Nanobody design against a bacterial HTH arsR-type domain-containing protein

Target sequence: MNKEMATKVFESLASGIRLDVWRLLVKAGLEGRVAGELASELDIAPNTLSFHLKAMLNTGLLSVEQEGRFLRYRANIPLMLDVIAYLTEECCAGHPEACGVMRAESACSPHVLPAQPCCTKE

Starting nanobody, numbered sequentially along the chain: QVQLVESGGGLVQAGGSLRLSCAASGFTVSDYEMAWFRRAPGKEREFVAAILPSGRSTFYTDSVKGRFTISRDHAKNTVSLQMNSLRPEDTAVYYCATAGNETSDEYWGQGTRVTVSA

In silico complex, binder last:
């Protein structure tokens, strides 16, 4: 992960629609969702959704698998974790205990998100 | 008052080139996600190409990759689609669109017809 790739990820997520797609696919987990389910849940035109899915595929935020006549999309959680690691590299001026306390008090606890660079010990 | 006006369509032989242009008014093209779509006779509209506001992210449907190039001109407030190595299956009405927010009211141009003869 570097600055160039991170900025492309952020540009791809700088859209209300693409944030909603990301969150829906995170909730779907390994099962993912087909394009028709996403379009229905977001109440948007299929052409509009197709554009947004292409944008997210281009940055690697999503993966796609062909299932017969349908395309099934999944969130690339490892990529997002790499972005978080990039943003939090060398956190807390080298005081990892302080980072652990802040994480334990946050919505990003080890029970919500596994041990990751921003909060590596619990 | 958003308006999008496409131009540059026409009849061209296979292997030829065309450059489509989309003039925008009522907004600045480099602030928006801009796209080209096309509709072949008897088919639904399909995505062709897009450019995001930073200009770093451009992407294409697989069938046009390497042949089509999307670009924009800030001074003229236009988005262009350079189409090279045209094939008969590229025959369609091409639409410029703002691909943006959640509204059902998408802004589209009237389209410009491209016909590629064998």
């Amino acid at each position: 992960m570097n600055k160039e790739m991170a900025t492309k990820v952020f540009e791809s997520l700088a859209s209300g629609i693409r944030l909603d797609v990301w969150r829906l696919l995170v909730k779907a987990g390994l099962e993912g969702r087909v394009a028709g389910e996403l379009a229905s849940e977001l109440d948007i035109a299929p052409n509009t959704l197709s554009f947004h899915l292409k944008a997210m595929l281009n940055t690697g935020l999503l993966s796609v698998e062909q299932e017969g006549r349908f395309l099934r999309y999944r969130a690339n959680i490892p990529l997002m974790l790499d972005v978080i690691a990039y943003l939090t590299e060398e956190c807390c001026a080298g005081h990892p205990e302080a980072c652990g306390v802040m994480r334990a008090e946050s919505a990003c606890s080890p029970h919500v998100l596994p041990a990751q660079p921003c909060c590596t010990k619990e | 008052q958003v308006q999008l006006v496409e131009s540059g369509g026409g009849l061209v032989q296979a292997g030829g080139s065309l450059r489509l242009s989309c003039a925008a008014s009522g907004f600045t093209v480099s602030d928006y996600e801009m796209a080209w779509f096309r509709r072949a006779p008897g088919k639904e509209r399909e995505f062709v190409a897009a450019i995001l506001p930073s200009g770093r992210s451009t992407f294409y449907t697989d069938s046009v990759k390497g042949r089509f190039t999307i670009s924009r001109d800030h001074a003229k407030n236009t988005v262009s689609l350079q189409m090279n190595s045209l094939r008969p299956e590229d025959t369609a009405v091409y639409y410029c669109a703002t691909a943006g927010n959640e509204t059902s009211d998408e802004y589209w141009g009237q389209g410009t017809r491209v016909t590629v003869s064998a």

All structures and binding effects described here were computed, not measured.

1. The first mutant combined p.Leu52Arg, p.Phe59Tyr and p.Gly100Lys. In CDR2, Leu52 had touched target Glu11, and Phe59 target Phe51, Lys54, Ala55 and Asn58; Gly100 in CDR3 had grazed target Ile17 and His52. The substitutions were predicted to impair binding relative to the start. No reliable pose emerged, leaving the cause unclear.

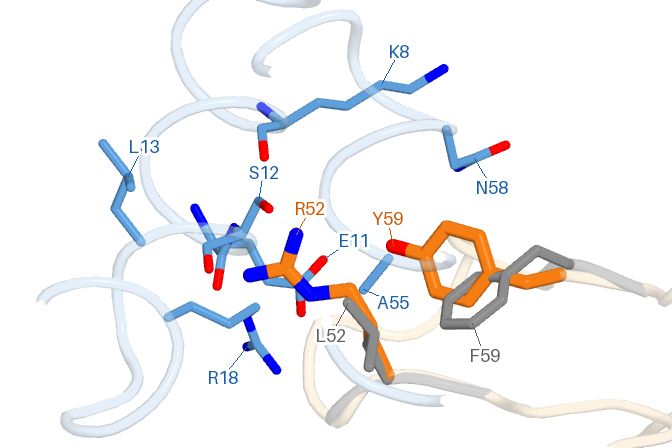
Substitutions p.Phe59Tyr and p.Leu52Arg overlaid on the earlier pose, with old side chains gray, new ones orange and target residues, including Glu11, Arg18 and Asn58, blue. Throughout, dashed lines are the polar contacts of just the one model drawn; the text counts only contacts that most of the models share.

2. Substitutions p.Glu33Trp (CDR1), p.Ala50Tyr (CDR2) and p.Ala99Ile (CDR3) replaced three residues lying against target Phe51; Glu33 had also formed a salt bridge with target Arg18. This mutant was expected to be a weaker binder. It could not be placed confidently, perhaps because of crowding or the missing charge pair.

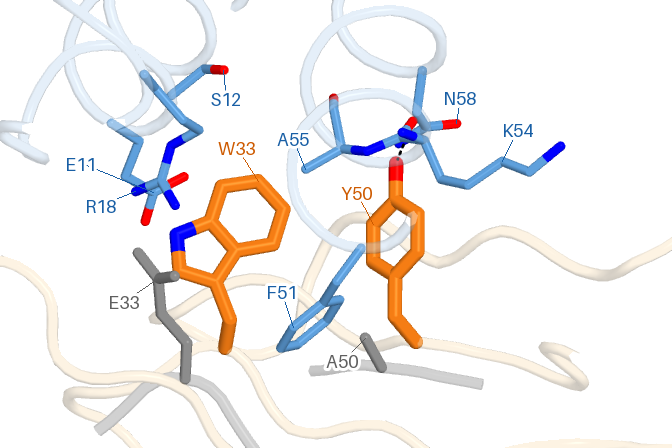
Substitutions p.Glu33Trp and p.Ala50Tyr with target Arg18 and Phe51.

3. Next came p.Ser57Thr in CDR2 and p.Asn101Arg in CDR3. Ser57 had hydrogen-bonded to target Glu11, and Asn101 had brushed target Ile17. The modelled interface improved, making this the running best. Thr57 kept the bond, while Arg101 lightly touched target Ser15, Gly16 and Ile17. These contacts did not clearly explain the gain.

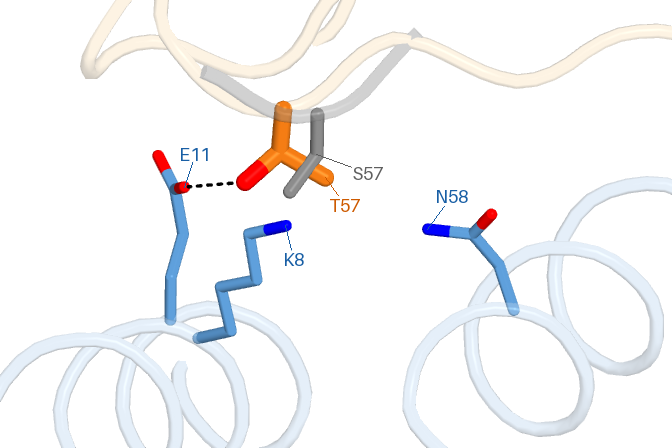
Substitution p.Ser57Thr with target Lys8, Glu11 and Asn58.

4. This mutant carried p.Val29Phe, p.Glu33Asp and p.Arg101Trp. Val29 in CDR1 had lacked a stable contact, Glu33 had engaged target Arg18 and Phe51, and Arg101 had skimmed target Ser15 to Ile17. The set was predicted to be very harmful. Without a dependable pose, no single substitution could be blamed.

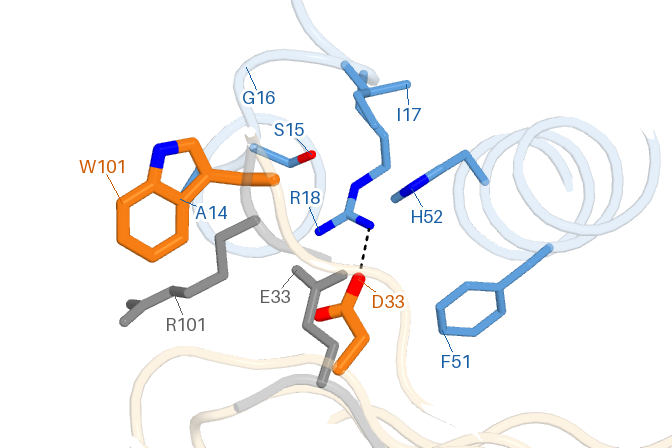
Substitutions p.Glu33Asp and p.Arg101Trp with target Ile17, Arg18 and Phe51.

5. Substitutions p.Ala35Phe, p.Arg56Gln and p.Phe59Val came together. Ala35 in CDR1 had touched target Phe51, Arg56 in CDR2 had no regular partner, and Phe59 had covered target Phe51, Lys54, Ala55 and Asn58. They were predicted to diminish binding greatly. The pose was uncertain; overfilling one site beside Phe51 and underfilling another were possible causes.

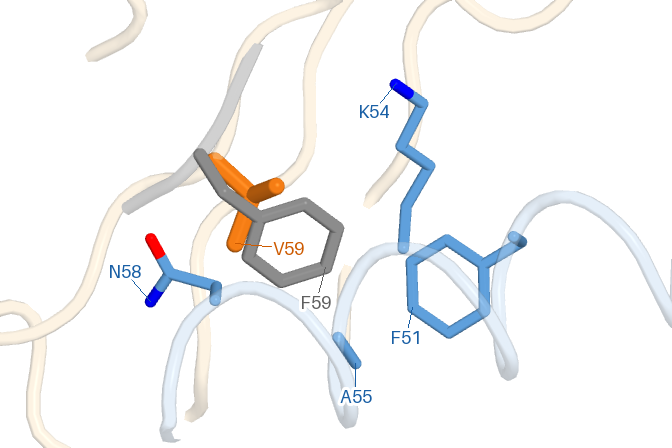
Substitution p.Phe59Val overlaid on the earlier pose, with target Phe51, Lys54, Ala55 and Asn58.

6. In p.Glu33Asp, p.Leu52Phe and p.Ala99Phe, the outgoing residues had contacted target Arg18 and Phe51 (Glu33), Glu11 (Leu52) and Phe51 (Ala99). The combination was predicted to boost binding and became the running best. Asp33 preserved both contacts, including the salt bridge. Phe52 additionally reached target Arg18 and Ala55, Phe99 added target Thr48, and binder Ser104 met target Ile44. The rings probably filled spare space, although neither was tested alone.

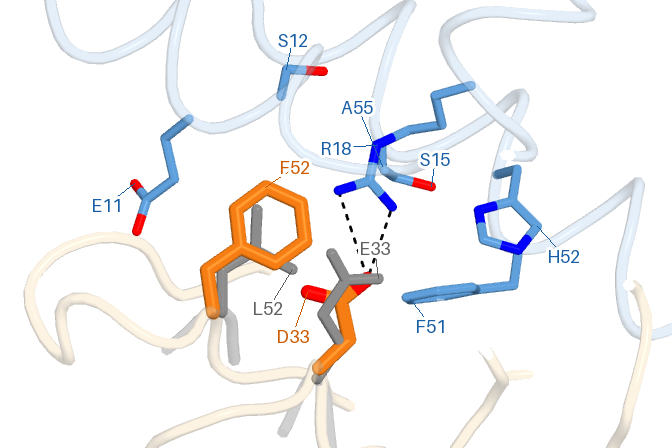
Substitutions p.Glu33Asp and p.Leu52Phe with target Glu11, Arg18, Phe51 and Ala55.

7. On its own, p.Arg56Ile replaced a CDR2 residue with no lasting target contact. It was predicted to be harmless but offered no gain and was not kept. Ile56 found no steady partner either, suggesting that this side chain contributed little.

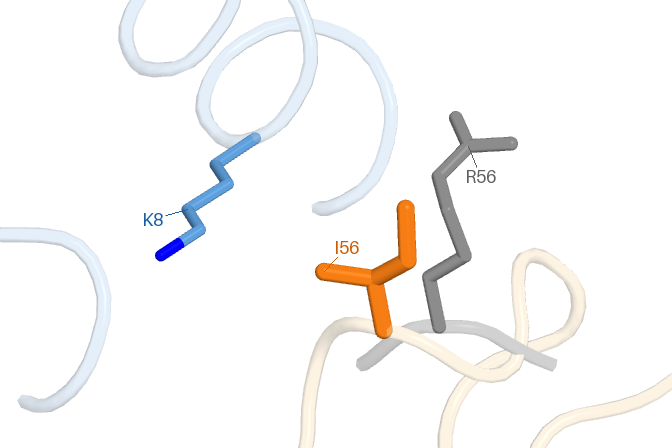
Substitution p.Arg56Ile with target Lys8.

8. The reversions p.Asp33Glu and p.Phe52Leu accompanied p.Ser104Gly in CDR3. Asp33 had contacted target Arg18 and Phe51; Phe52, target Glu11, Arg18 and Ala55; and Ser104, target Ile44. The modelled interface deteriorated. Glu33 retained both partners, but Leu52 kept only Glu11, and Gly104 none. Binder Arg101 also lost a backbone hydrogen bond to target Gly16, and binder Glu106 its packing against target Thr48. Reduced surface contact was the likely cost.

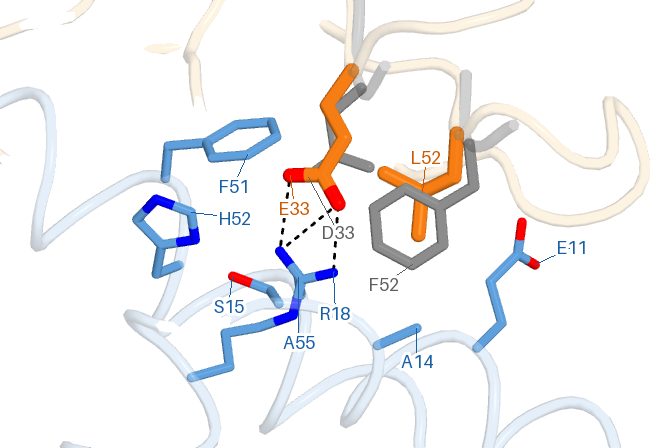
Substitutions p.Phe52Leu and p.Asp33Glu with target Glu11, Arg18, Phe51 and Ala55.

9. Substitution p.Thr57Arg put a long, positive side chain where threonine had hydrogen-bonded to target Glu11. A weaker binder was expected. Arg57 formed a salt bridge with Glu11, touched target Lys8 and hydrogen-bonded to target Thr59, and other contacts appeared elsewhere. However, binder Asp33 left target Phe51, binder Ser104 left target Ile44, and binder Glu106 lost its hydrogen bond to target Thr48. Accommodating arginine may have shifted the whole interface unfavorably.

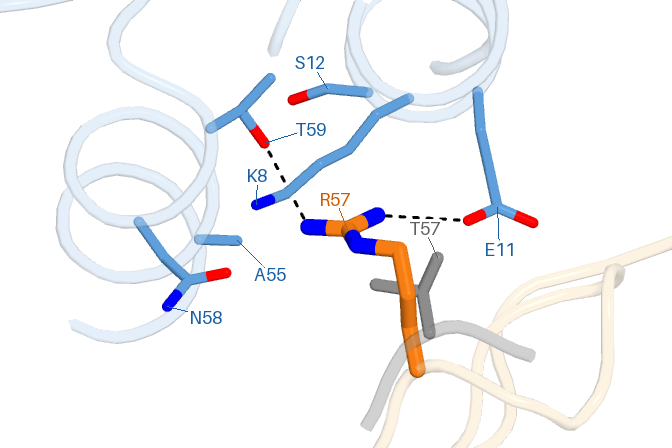
Substitution p.Thr57Arg with target Lys8, Glu11 and Thr59.

10. This mutant paired p.Val29Phe with p.Phe99Tyr. Val29 had no consistent contact, whereas Phe99 had rested on target Thr48 and Phe51. The pair was predicted to be helpful and entered the running best. Phe29 gained no partner, Tyr99 kept the same two, and binder Glu106 stopped packing against Thr48, so the contacts left the benefit unexplained.

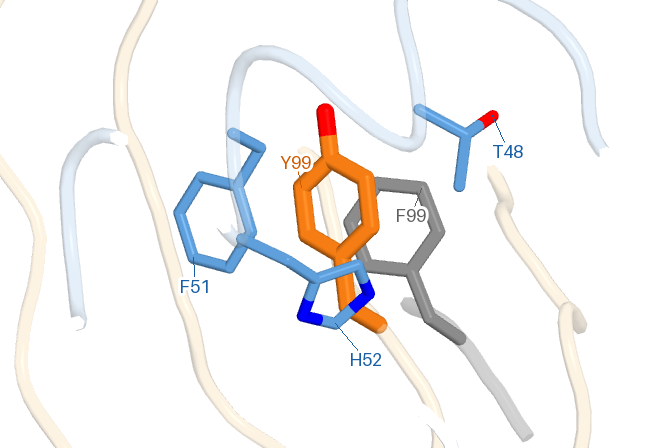
Substitution p.Phe99Tyr with target Thr48, Phe51 and His52.

11. Two acids were exchanged in p.Asp33Trp and p.Glu106Val. Asp33 had engaged target Arg18 and Phe51, and Glu106 in CDR3 had hydrogen-bonded to target Thr48. The changes were predicted to impair binding severely. No trustworthy pose resulted, plausibly because neither new side chain could reproduce the acid's polar interaction.

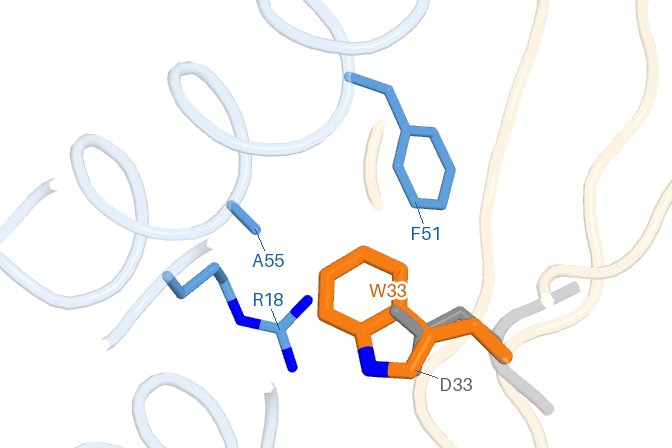
Substitution p.Asp33Trp with target Arg18, Phe51 and Ala55.

12. Here p.Phe59Val was tried alone, replacing the ring that had spanned target Phe51, Lys54, Ala55 and Asn58. The modelled interface deteriorated sharply. Val59 reached only Lys54 and Ala55, apparently being too short to cover successive turns of the target helix.

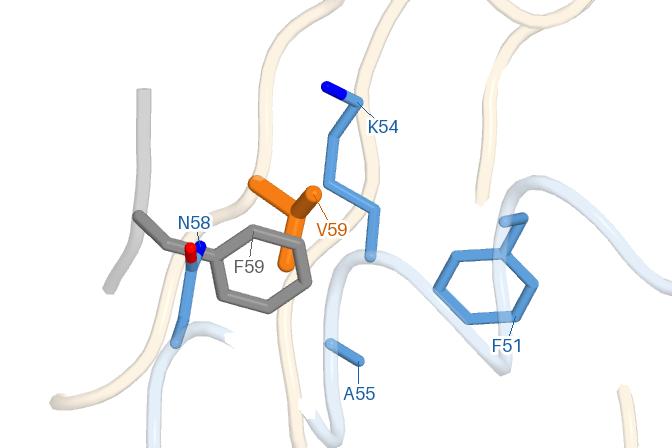
Substitution p.Phe59Val with target Phe51, Lys54, Ala55 and Asn58.

13. Substitutions p.Asp33Tyr and p.Pro53His altered the partner of target Arg18 and Phe51 and a CDR2 proline that had grazed target Glu11. The mutant was expected to be a much weaker binder. Its placement was unresolved; losing the salt bridge or proline's restraint on the loop could have been responsible.

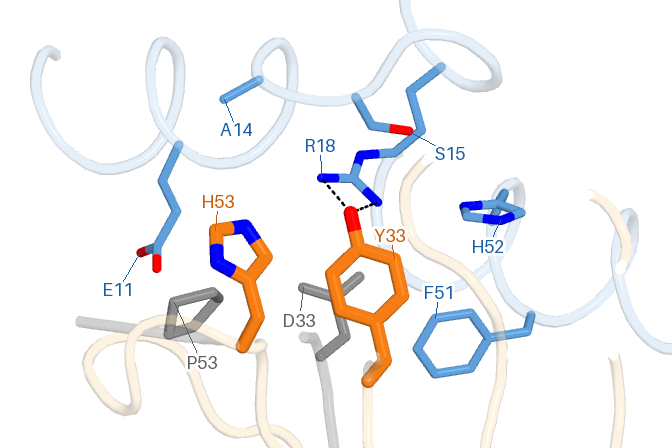
Substitutions p.Asp33Tyr and p.Pro53His with target Glu11, Arg18 and Phe51.

14. Next were p.Phe52Asn and p.Tyr99Leu. Phe52 had lain against target Glu11, Ser12, Arg18 and Ala55, and Tyr99 against target Thr48 and Phe51. Together they were predicted to be highly harmful. No convincing pose was found, possibly because two broad aromatic surfaces had gone at once.

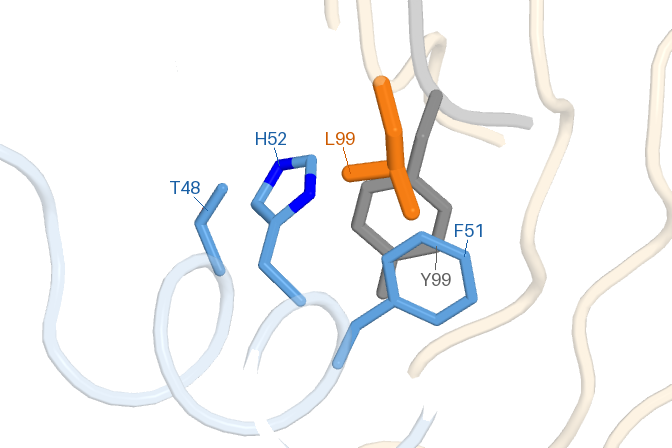
Substitution p.Tyr99Leu with target Thr48, Phe51 and His52.

15. Substitution p.Ser104Asp placed an acid where serine had touched target Ile44. It was predicted to improve binding and joined the running best. Asp104 leaned on target Ile17 instead, while binder Arg101 gained packing against target Glu11 and a hydrogen bond to its backbone. As Asp104 made no salt bridge to the target, it may have acted by repositioning CDR3.

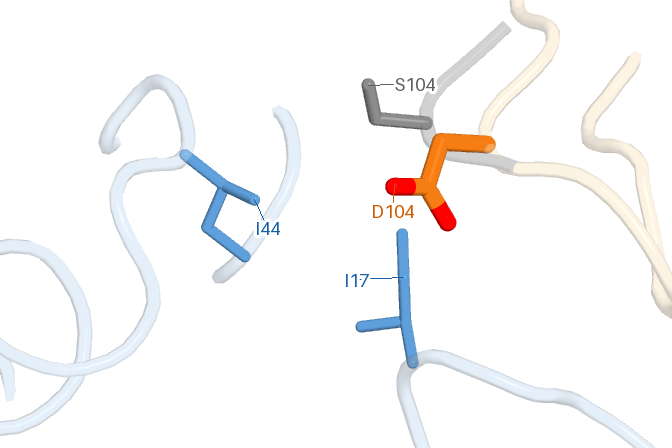
Substitution p.Ser104Asp with target Ile17 and Ile44.

16. This mutant combined p.Tyr99Trp and p.Arg101Ser. Tyr99 had contacted target Phe51; Arg101 had hydrogen-bonded to the target backbone at Glu11, Ala14 and Gly16, while lying near the like-charged target Arg18. The modelled interface deteriorated greatly. Trp99 kept Phe51 and added packing and a hydrogen bond with target Thr48, but Ser101 retained only the backbone-to-backbone bond with Gly16. Losing arginine's contacts probably outweighed the gains, though tryptophan's bulk may also have mattered.

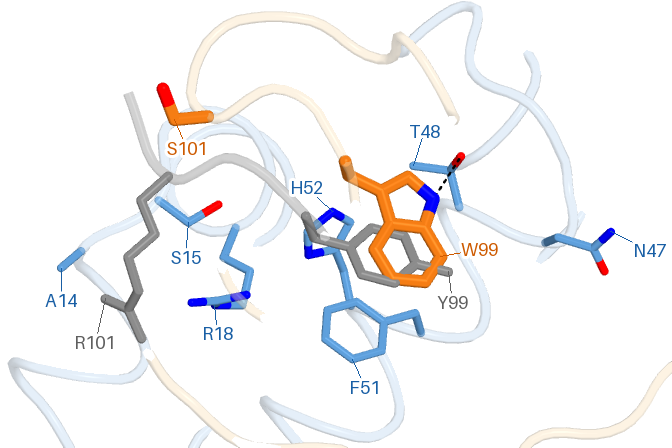
Substitutions p.Arg101Ser and p.Tyr99Trp with target Ala14, Arg18, Thr48 and Phe51.

17. With p.Tyr99Val and p.Asp104Ile, branched hydrophobic residues replaced those touching target Phe51 and Ile17, respectively. The pair was predicted to diminish binding drastically. The complex could not be modelled reliably, perhaps reflecting the missing ring or an altered CDR3 shape.

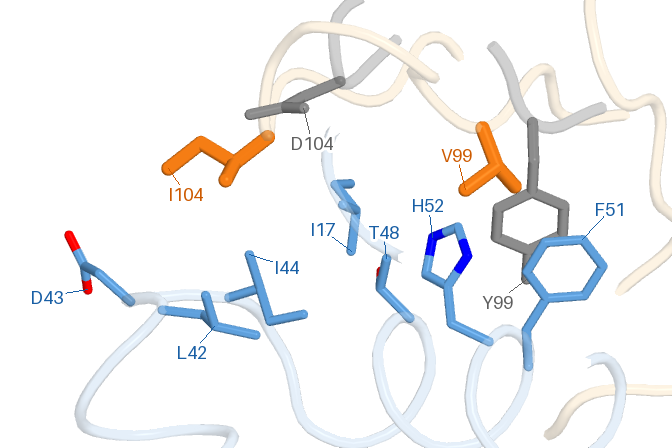
Substitutions p.Tyr99Val and p.Asp104Ile with target Ile17, Ile44, Thr48 and Phe51.

18. Substitution p.Phe59Asn exchanged the ring over target Phe51, Lys54, Ala55 and Asn58 for a small amide. A far weaker binder was expected. No clear pose emerged; asparagine presumably lacked the reach and nonpolar surface this patch favored.

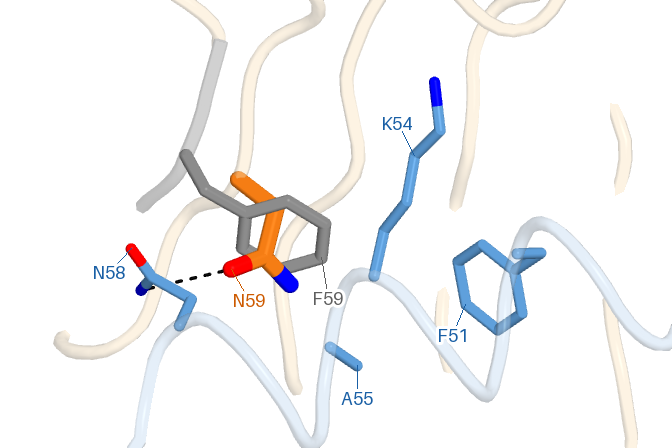
Substitution p.Phe59Asn with target Phe51, Lys54, Ala55 and Asn58.

The overall best was mutant 15, carrying p.Val29Phe, p.Glu33Asp, p.Leu52Phe, p.Ser57Thr, p.Ala99Tyr, p.Asn101Arg and p.Ser104Asp. Its interface was modelled with confidence, and it was expected to be a much stronger binder than the start.

Final sequence: QVQLVESGGGLVQAGGSLRLSCAASGFTFSDYDMAWFRRAPGKEREFVAAIFPSGRTTFYTDSVKGRFTISRDHAKNTVSLQMNSLRPEDTAVYYCATYGRETDDEYWGQGTRVTVSA

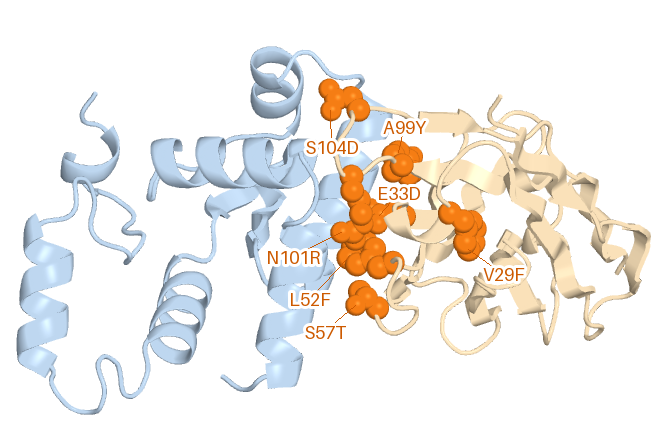
The final complex, with the target pale blue, the binder pale orange and side chains differing from the start as orange spheres.

The predictions favored a binder that surrounded target Phe51 with small Ala35 and Ala50 and aromatic Phe47 (framework), Phe59 and Tyr99. The case for Phe59 was clearest, since valine and asparagine were each predicted to be very harmful alone. Phenylalanine or tyrosine suited position 99, and phenylalanine suited position 52, though that evidence came from combined substitutions.

The favored polar contacts were an acid at binder position 33 facing target Arg18, short hydroxyl side chains at 54 and 57 for target Glu11, and binder Glu106 for target Thr48. Binder Arg101 bonded along the target backbone, apparently helped by Asp104.

The predictions argued against shrinking binder Phe59 or placing arginine at 57, despite its extra salt bridge. More tentatively, because other substitutions always accompanied them, they disfavored aromatics at 33, 35 and 50, branched aliphatic residues or tryptophan at 99, and replacing Phe52 or Arg101.